# Fitting a minibinder to a PTS sugar transporter subunit

Start with a single leucine, set in a loop of our target and touched by both helices of the starting binder. The target is PTS sugar transporter subunit IIA from an Alphaproteobacteria bacterium, and the binder has 64 residues. Every structure here is model-generated, and every effect on binding is predicted from those models rather than measured.

Target sequence: MKGFVMLKDLTFDLVLTDLKAQTQRKSLREIAGTLAGASGLDPAVLARLFIYKEKRQRSAIGRGVAIVDLQSIRVVRPLLALAVLDHSVDFRAPDGRGVDLVAALLSPLKDGPVHLQKISGVSRLLRDDILCESLRMAKDPDAVRLLLMRPEQRLSAA

Starting binder: MTAEELKKEYTEFLKKNIESSLKEMKGMSGEIAAIYYRHLINTIQDVLDMMELEVAIARAKEAQ

Computed backbone of the complex, before any changes:
Amino acid sequence: MKGFVMLKDLTFDLVLTDLKAQTQRKSLREIAGTLAGASGLDPAVLARLFIYKEKRQRSAIGRGVAIVDLQSIRVVRPLLALAVLDHSVDFRAPDGRGVDLVAALLSPLKDGPVHLQKISGVSRLLRDDILCESLRMAKDPDAVRLLLMRPEQRLSAA
Amino acid sequence: MTAEELKKEYTEFLKKNIESSLKEMKGMSGEIAAIYYRHLINTIQDVLDMMELEVAIARAKEAQ
């Protein structure tokens, strides 16, 4: 039941495919650039903040997945992105596997409980190995978006 | 915005967010509250890192 509720409650605002970055730093910079563009933030500032946070807290959770998050006073609405990397990239994951799926959440500072709830929901969603393999095989942003909105969980979709 | 104005802005937002978050945690189970507290500490560091970056940029502009 949790998976249906969390998937129903999650809206991915951005989907990125075919990211060519071959290092963690370049991957984070590329993702931050897109999030900054969508939120009006300085892309260099946001990229630096993601890199700083990576030094404090490893984003890779294993199985080729990383979850990166940040709350900021400069953000007026939450942005949730899923990025599919063209290459498996070393994020120093606990299972030694390179990362090719990155979820990124940027939230207003006031969204503390909701932010954490979304992070937990994304983590649970990406424990579904069949979904993750489908995401990796989809090289079209529209296909990725559709996979994230599975039919039985799209009842309230506009 | 000056470096001092930025510091004041960040401090005020951070204080309000911490107070609100701690109040909200009182309604949580102990297990959930511990997870949320850990998140709050991470968020405080994120905000401080952003503040220091913006303050440094502002001070560089003021020195020009």
């Amino acid at each position: 039941m949790k998976g249906f509720v969390m998937l129903k409650d999650l809206t991915f605002d951005l989907v990125l495919t075919d990211l060519k970055a071959q290092t963690q730093r370049k991957s984070l910079r590329e993702i931050a650039g897109t999030l900054a563009g969508a939120s009006g933030l300085d892309p260099a500032v946001l990229a630096r903040l993601f890199i700083y946070k990576e030094k404090r807290q490893r984003s890779a959770i294993g199985r080729g997945v990383a979850i990166v998050d940040l709350q900021s006073i400069r953000v007026v609405r939450p942005l949730l992105a899923l990025a599919v990397l063209d290459h498996s990239v070393d994020f120093r994951a606990p299972d030694g596997r390179g990362v090719d799926l990155v979820a990124a959440l940027l939230s207003p500072l006031k969204d503390g409980p909701v932010h954490l709830q979304k992070i937990s929901g994304v983590s649970r969603l990406l424990r579904d190995d069949i979904l993750c393999e489908s995401l990796r095989m989809a090289k079209d942003p529209d296909a990725v978006r559709l996979l994230l909105m599975r039919p039985e969980q799209r009842l309230s979709a506009a | 915005m000056t470096a001092e104005e930025l510091k004041k802005e960040y401090t005020e937002f951070l204080k309000k967010n911490i107070e609100s978050s701690l109040k909200e945690m009182k309604g949580m189970s102990g297990e959930i509250a511990a997870i949320y507290y850990r998140h709050l500490i991470n968020t405080i560091q994120d905000v401080l890192d952003m503040m220091e970056l913006e303050v440094a940029i502002a001070r560089a502009k003021e020195a020009q």

That leucine is the target's L109. We make substitutions only in the binder, always in the best version so far, which we call the working design.

## 1. Position 9

We begin with E to D at position 9, in the first helix. The glutamate rests against the target's I73 and forms a salt bridge with R74.

With aspartate in place, the binder is predicted to underperform the working design. D9 makes no lasting contact, probably because the shorter side chain falls out of reach.

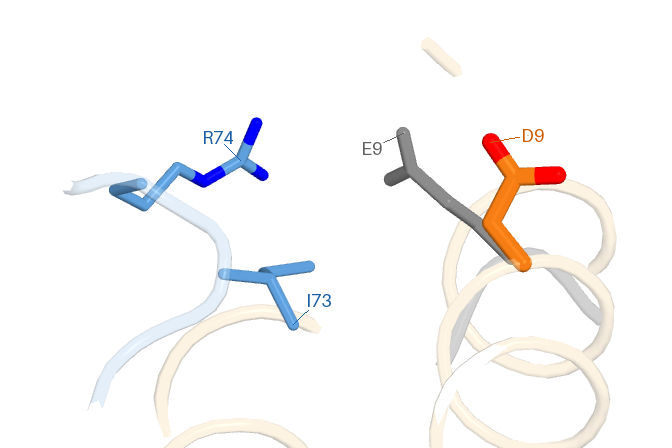
E to D at position 9 near I73 and R74, with the old side chain gray, the new one orange and target residues blue. Each close-up shows one of several predicted models, with close polar atoms joined by dashes; the discussion ignores those that don't recur across predictions.

## 2. Positions 13, 36 and 46

Now take F to Y at position 13, Y to M at position 36 and D to A at position 46. F13 touches the target's I73, and Y36 covers G112, P113 and L116. D46, in the second helix, meets L70 and pairs with the positive K53 and R56.

This mutant is expected to bind far less avidly than the working design. It has no reliable pose, and we cannot single out a cause.

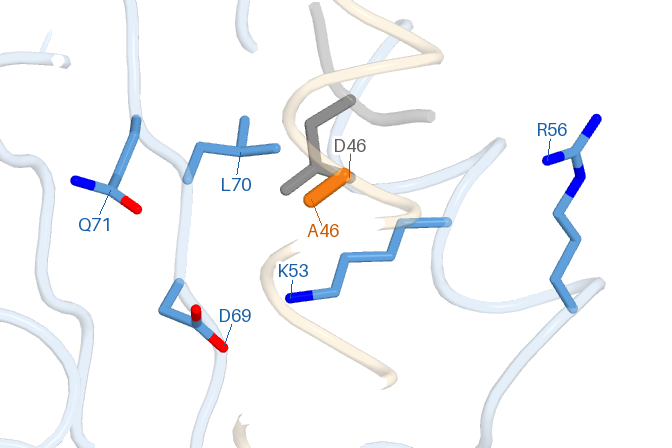
D to A at position 46, with the target's K53, R56 and L70.

## 3. Positions 46, 53 and 54

Here we make D to N at position 46, L to V at position 53 and E to W at position 54. D46 has its salt bridges, L53 leans on the target's R48, and E54 pairs with R74.

Under these substitutions, the modelled interface becomes much weaker, and its geometry is uncertain. Removing both acids may hurt along this positive stretch of target, but neither change is isolated.

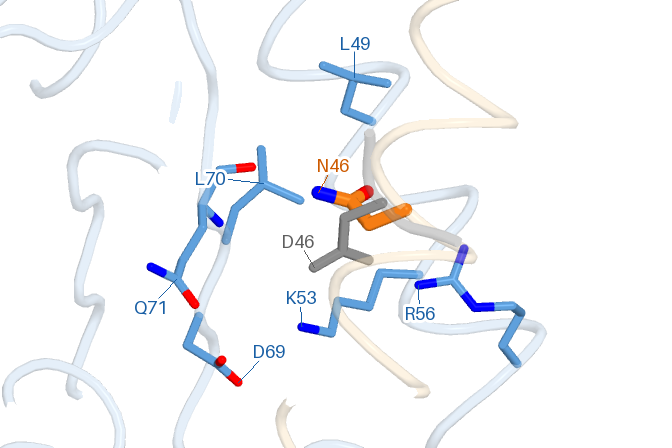
D to N at position 46, laid onto the earlier pose near the target's K53, R56 and L70.

## 4. Positions 17, 24 and 36

Next come N to E at position 17, E to R at position 24 and Y to F at position 36. N17 contacts the target's L109 and hydrogen-bonds to its backbone. E24 touches P113, as does Y36, which also meets G112 and L116.

With these in place, the binder is predicted to trail the working design. No dependable pose emerges, so the reason stays open.

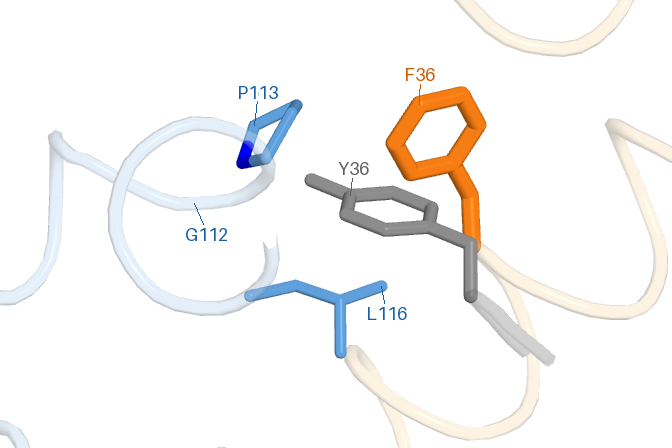
Y to F at position 36, beside the target's G112, P113 and L116.

## 5. Position 39

Consider H to F at position 39. The histidine hydrogen-bonds to the target's Q71 and sits against H115 and L116.

The mutant should, by prediction, bind less avidly than the working design. F39 settles against I61, I67, D69 and I119, and the binder shifts. Its N42 and T43 lose hydrogen bonds to Q57 and Q71, so accommodating the larger ring seems to cost contacts along the helix.

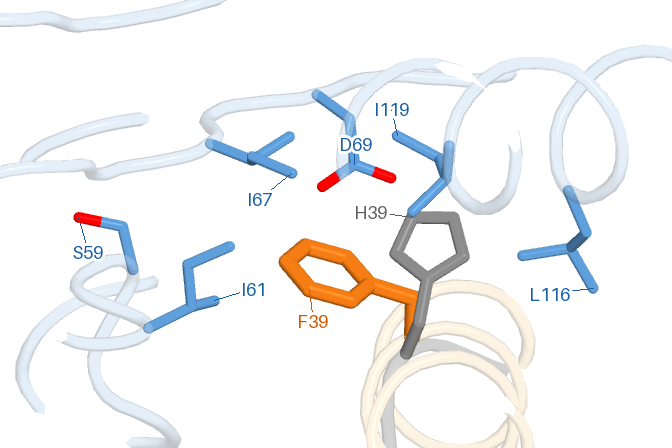
H to F at position 39, with the old binder laid onto the new pose near the target's I61, I67, D69 and I119.

## 6. Position 6

We turn to L to A at position 6, where the leucine only grazes the target's R74.

Under this substitution, the computed interface becomes far weaker, with no trustworthy pose. So slight a contact cannot explain that. Perhaps the leucine supports the binder's own fold.

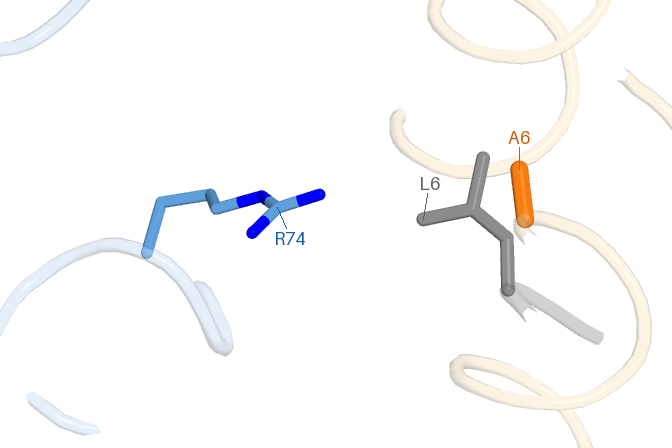
L to A at position 6, near the target's R74.

## 7. Position 46

Now we try D to G at position 46, whose aspartate lies against the target's K53 and L70 and forms salt bridges with K53 and R56.

With glycine in place, the binder is predicted to outperform the working design, and we carry it forward. G46 just brushes K53 and L70, but the pose shifts. The binder's Y10 and F13 reach L109, Y10 bonds to the backbone of I73, and E9 lets go of R74.

Having no side chain may let the helix seat differently. Alanine and asparagine came with other substitutions, so we cannot say whether either would do the same alone.

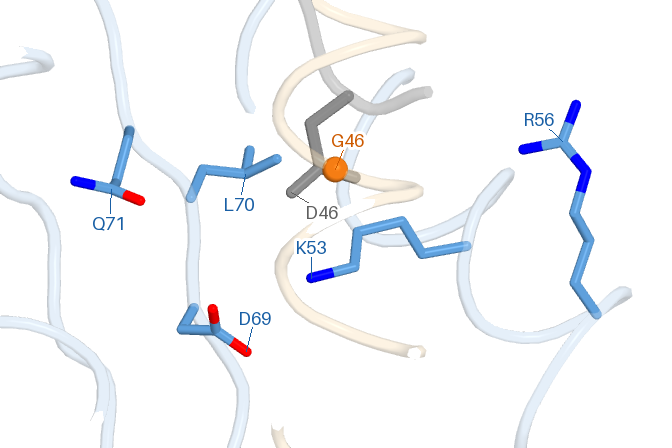
D to G at position 46, with the target's K53, R56 and L70.

## 8. Positions 42 and 45

Take N to E at position 42 with Q to Y at position 45. N42 now touches the target's Q57 and hydrogen-bonds to D69, while Q45 rests on R56.

This mutant is expected to bind much less avidly than the working design, and its placement is unclear. Glutamate might repel D69, or tyrosine might crowd R56.

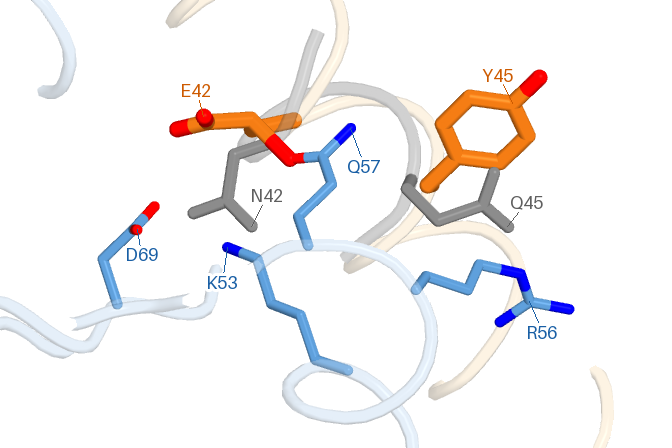
N to E at position 42 and Q to Y at position 45, near the target's R56, Q57 and D69.

## 9. Position 13

Next is F to L at position 13, where the ring now lies against the target's L109 and K110.

Under this substitution, the predicted interface becomes stronger, and we keep the leucine. L13 retains L109, while the binder's H39 leaves I119 and N42 loses its bond to D69. These contacts do not explain the gain, though leucine may simply fit better.

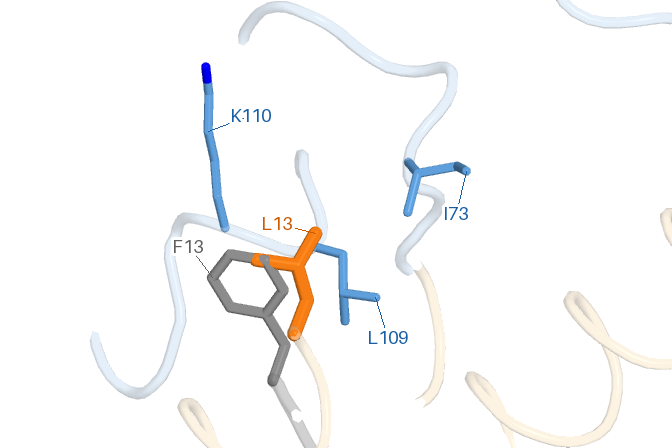
F to L at position 13, beside the target's I73, L109 and K110.

## 10. Positions 10 and 47

We combine Y to W at position 10 with V to S at position 47. Y10 contacts the target's S72, I73 and L109, hydrogen-bonding to S72 and the I73 backbone. V47 also touches L109.

With both in place, the binder is predicted to underperform the working design. W10 keeps the packing without the hydrogen bonds, and S47 hardly reaches Q71 or L109. Either loss could be responsible.

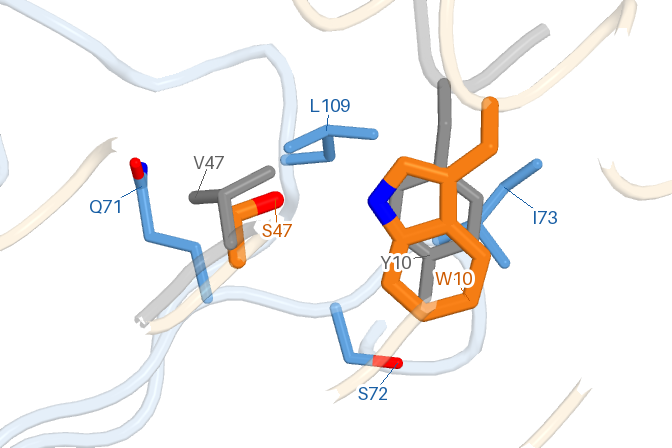
Y to W at position 10 and V to S at position 47, around the target's Q71, S72, I73 and L109.

## 11. Positions 24 and 40

Here we have E to M at position 24 and L to F at position 40. E24 hydrogen-bonds to the target's Q117, and L40 rests on L116.

The mutant is expected to bind more avidly than the working design, and replaces it. M24 spreads across P113, L116 and Q117, and F40 stays on L116, joined by the binder's M25. More nonpolar cover for this target helix is a plausible reason, though the credit belongs to the pair.

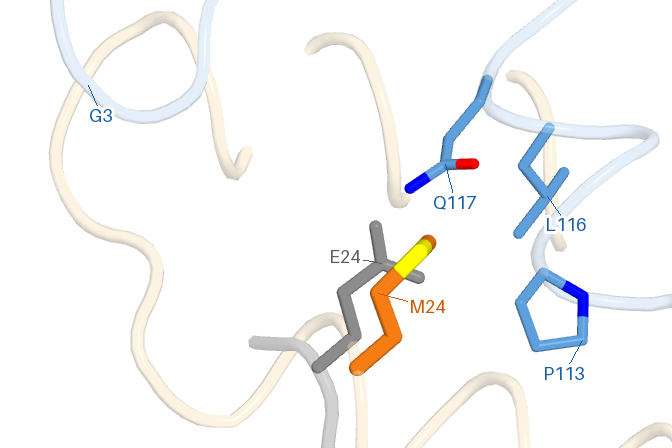
E to M at position 24, against the target's P113, L116 and Q117.

## 12. Position 47

Now consider V to Y at position 47, where valine meets the target's Q71 and L109.

Under this substitution, the modelled interface becomes much weaker. Y47 touches the same residues, but the binder's Y10, N17 and T43 lose hydrogen bonds to S72, Q71 and D69, respectively. The ring is probably too bulky for this space.

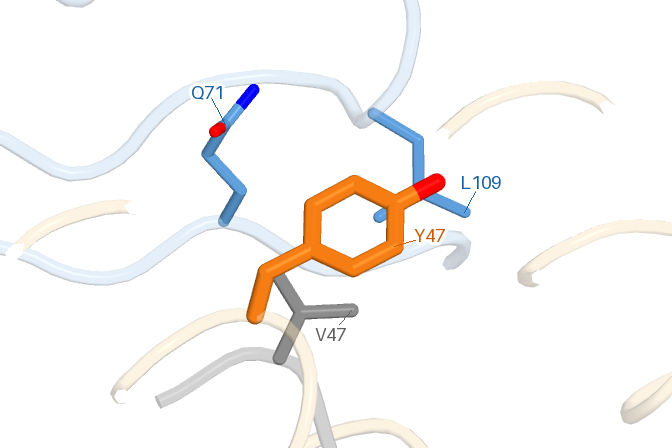
V to Y at position 47, with the target's Q71 and L109.

## 13. Positions 39 and 47

We pair H to Q at position 39 with V to D at position 47. H39 is back against the target's I119, and V47 contacts Q71 and L109.

With these in place, the binder is predicted to fall behind the working design. Q39 bonds to D69 and touches L116 and I119, while D47 keeps valine's neighbours. A charge against L109 is the likelier burden, but we have not tested it alone.

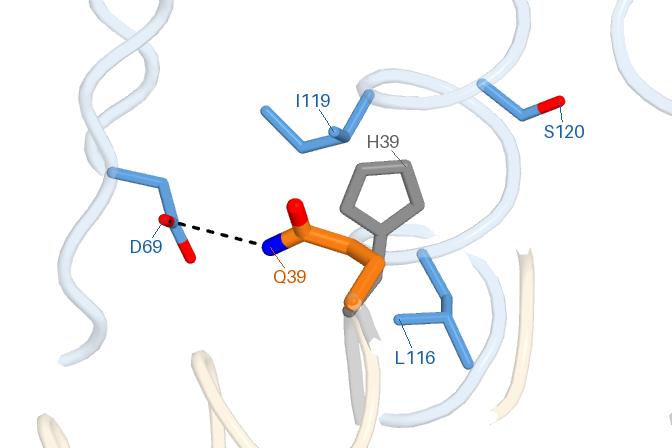
H to Q at position 39, near the target's D69, L116 and I119.

## 14. Positions 10, 17 and 54

Next we make Y to F at position 10, N to S at position 17 and E to Q at position 54. Y10 hydrogen-bonds to the target's S72, N17 bonds to Q71 and the L109 backbone, and E54 pairs with R74.

This mutant is predicted to bind far less avidly than the working design, with no convincing pose. Losing a hydroxyl, some reach and a charge together may remove too much polar anchoring.

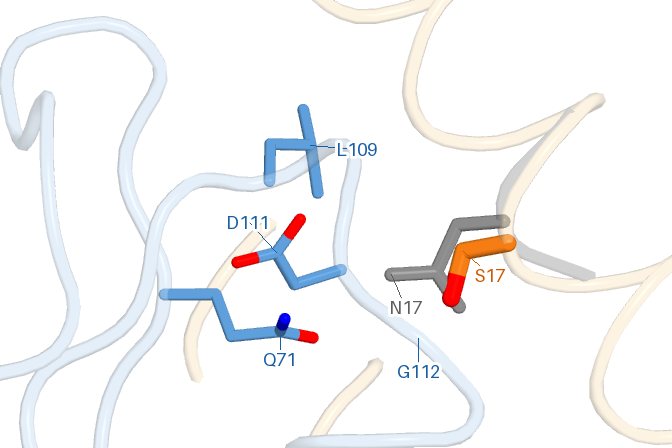
N to S at position 17, laid onto the earlier pose near the target's Q71 and L109.

## 15. Position 40

Take F to D at position 40, where the ring lies on the target's L116.

Under this substitution, the computed interface becomes weaker. D40 still touches L116, but the binder's M25 no longer does. A carboxylate is costly to shield from water, which likely makes it a poor partner for leucine.

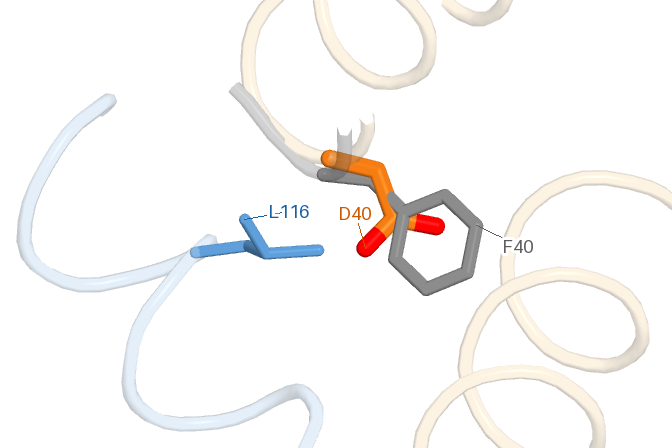
F to D at position 40, beside the target's L116.

## 16. Position 49

Now comes D to E at position 49. The aspartate touches the target's Y52 and forms a salt bridge with R56.

With glutamate in place, the binder is predicted to roughly match the working design, which stays unchanged. E49 keeps the same contacts, suggesting room for either length.

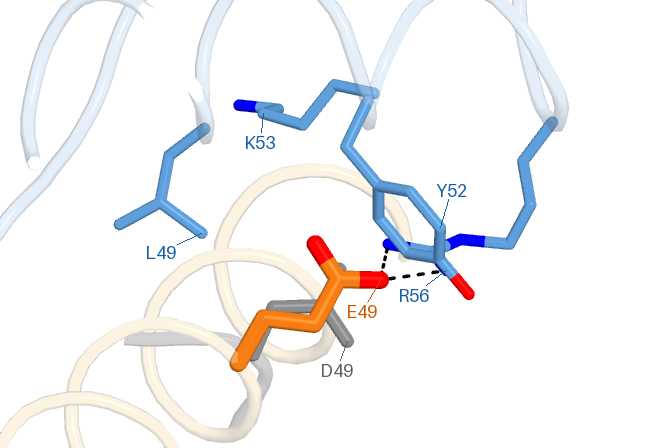
D to E at position 49, with the target's Y52 and R56.

## 17. Position 53

We try L to K at position 53. The leucine sits against the target's V45, R48 and L49.

The mutant is expected to bind about as well as the working design, so leucine stays. The new lysine retains V45 but brings its charge near the positive R48. Its flexibility may soften that repulsion.

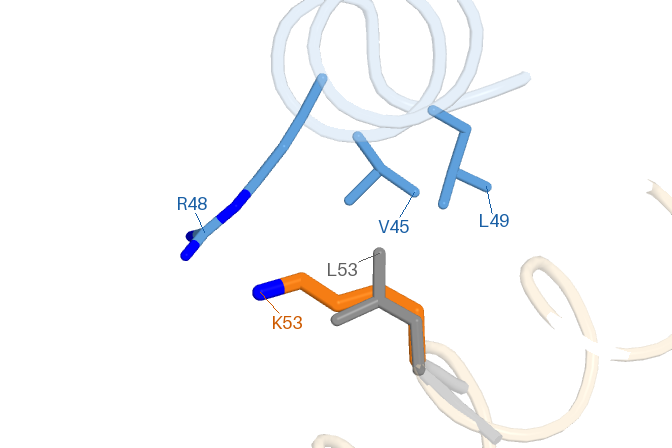
L to K at position 53, near the target's V45, R48 and L49.

## 18. Positions 26, 47 and 49

Here are K to S at position 26, V to I at position 47 and D to A at position 49. K26 has no regular target contact, V47 meets Q71 and L109, and D49 touches Y52 and pairs with R56.

Under these substitutions, the predicted interface becomes stronger, and all three go forward. S26 stays clear of the target, I47 keeps valine's partners, and A49 retains Y52 without the salt bridge. The binder's Y10 regains its bond to the I73 backbone. Isoleucine may fill the space more snugly, but its share is unknown.

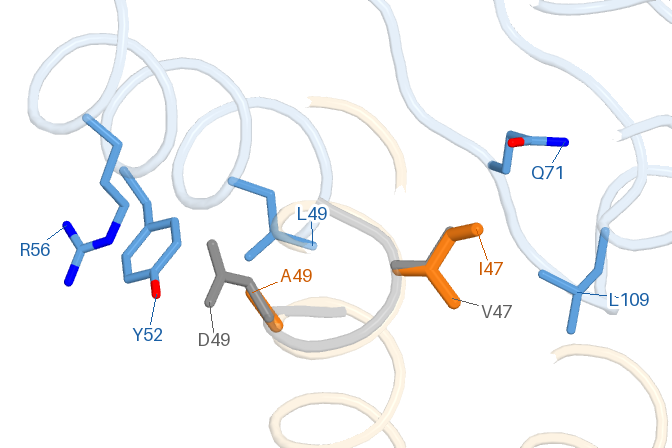
D to A at position 49 and V to I at position 47, with the target's Y52, R56, Q71 and L109.

## 19. Position 39

Consider H to L at position 39, where histidine rests on the target's I119.

With leucine in place, the binder is predicted to perform about like the working design, so histidine remains. L39 touches I119 and S120, and the binder's T43 trades Q71 for L116. In this pose, medium-sized packing may be enough.

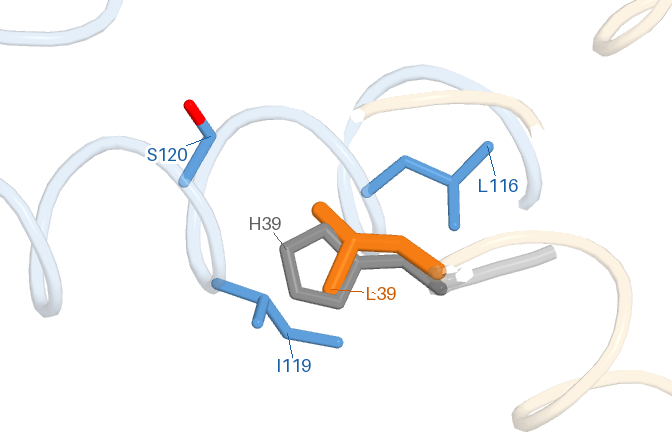
H to L at position 39, near the target's L116, I119 and S120.

## What this target wants

The best overall is design 18, predicted to bind far better than the start, with a confidently modelled interface. It carries L13, M24, S26, F40, G46, I47 and A49.

Final binder: MTAEELKKEYTELLKKNIESSLKMMSGMSGEIAAIYYRHFINTIQGILAMMELEVAIARAKEAQ

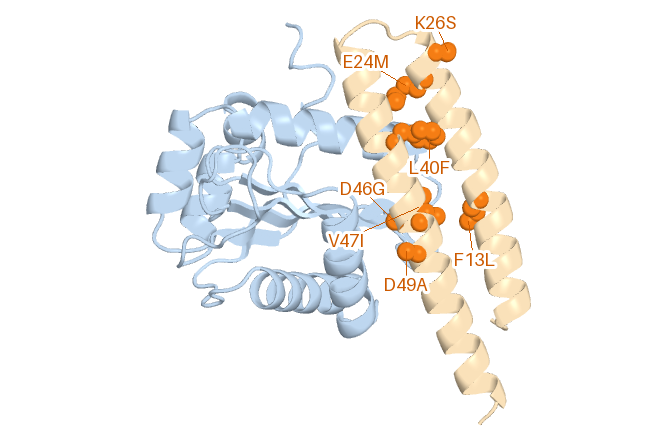
The final complex, with the target pale blue, the binder pale orange and side chains that differ from the start as orange spheres.

The predictions favor nonpolar cover for the target's L109 and L116. Around L109, that means leucine at binder position 13 and a branched aliphatic side chain at 47. Around L116, it means methionine at 24 and phenylalanine at 40, alongside Y36.

They also favor keeping the binder's polar anchors: Y10 at S72 and I73, N17 at the L109 backbone, and E54 at R74. That evidence is softer, since those residues only change in combinations. Glycine is preferred to aspartate at 46, and the salt bridges to K53 and R56 appear dispensable. Positions 49 and 53 allow some variety.

Finally, the predictions argue against shortening L6 or, in the starting pose, E9. They also disfavor phenylalanine at 39 in that pose, tyrosine at 47, and an acid against L116 or, less certainly, L109.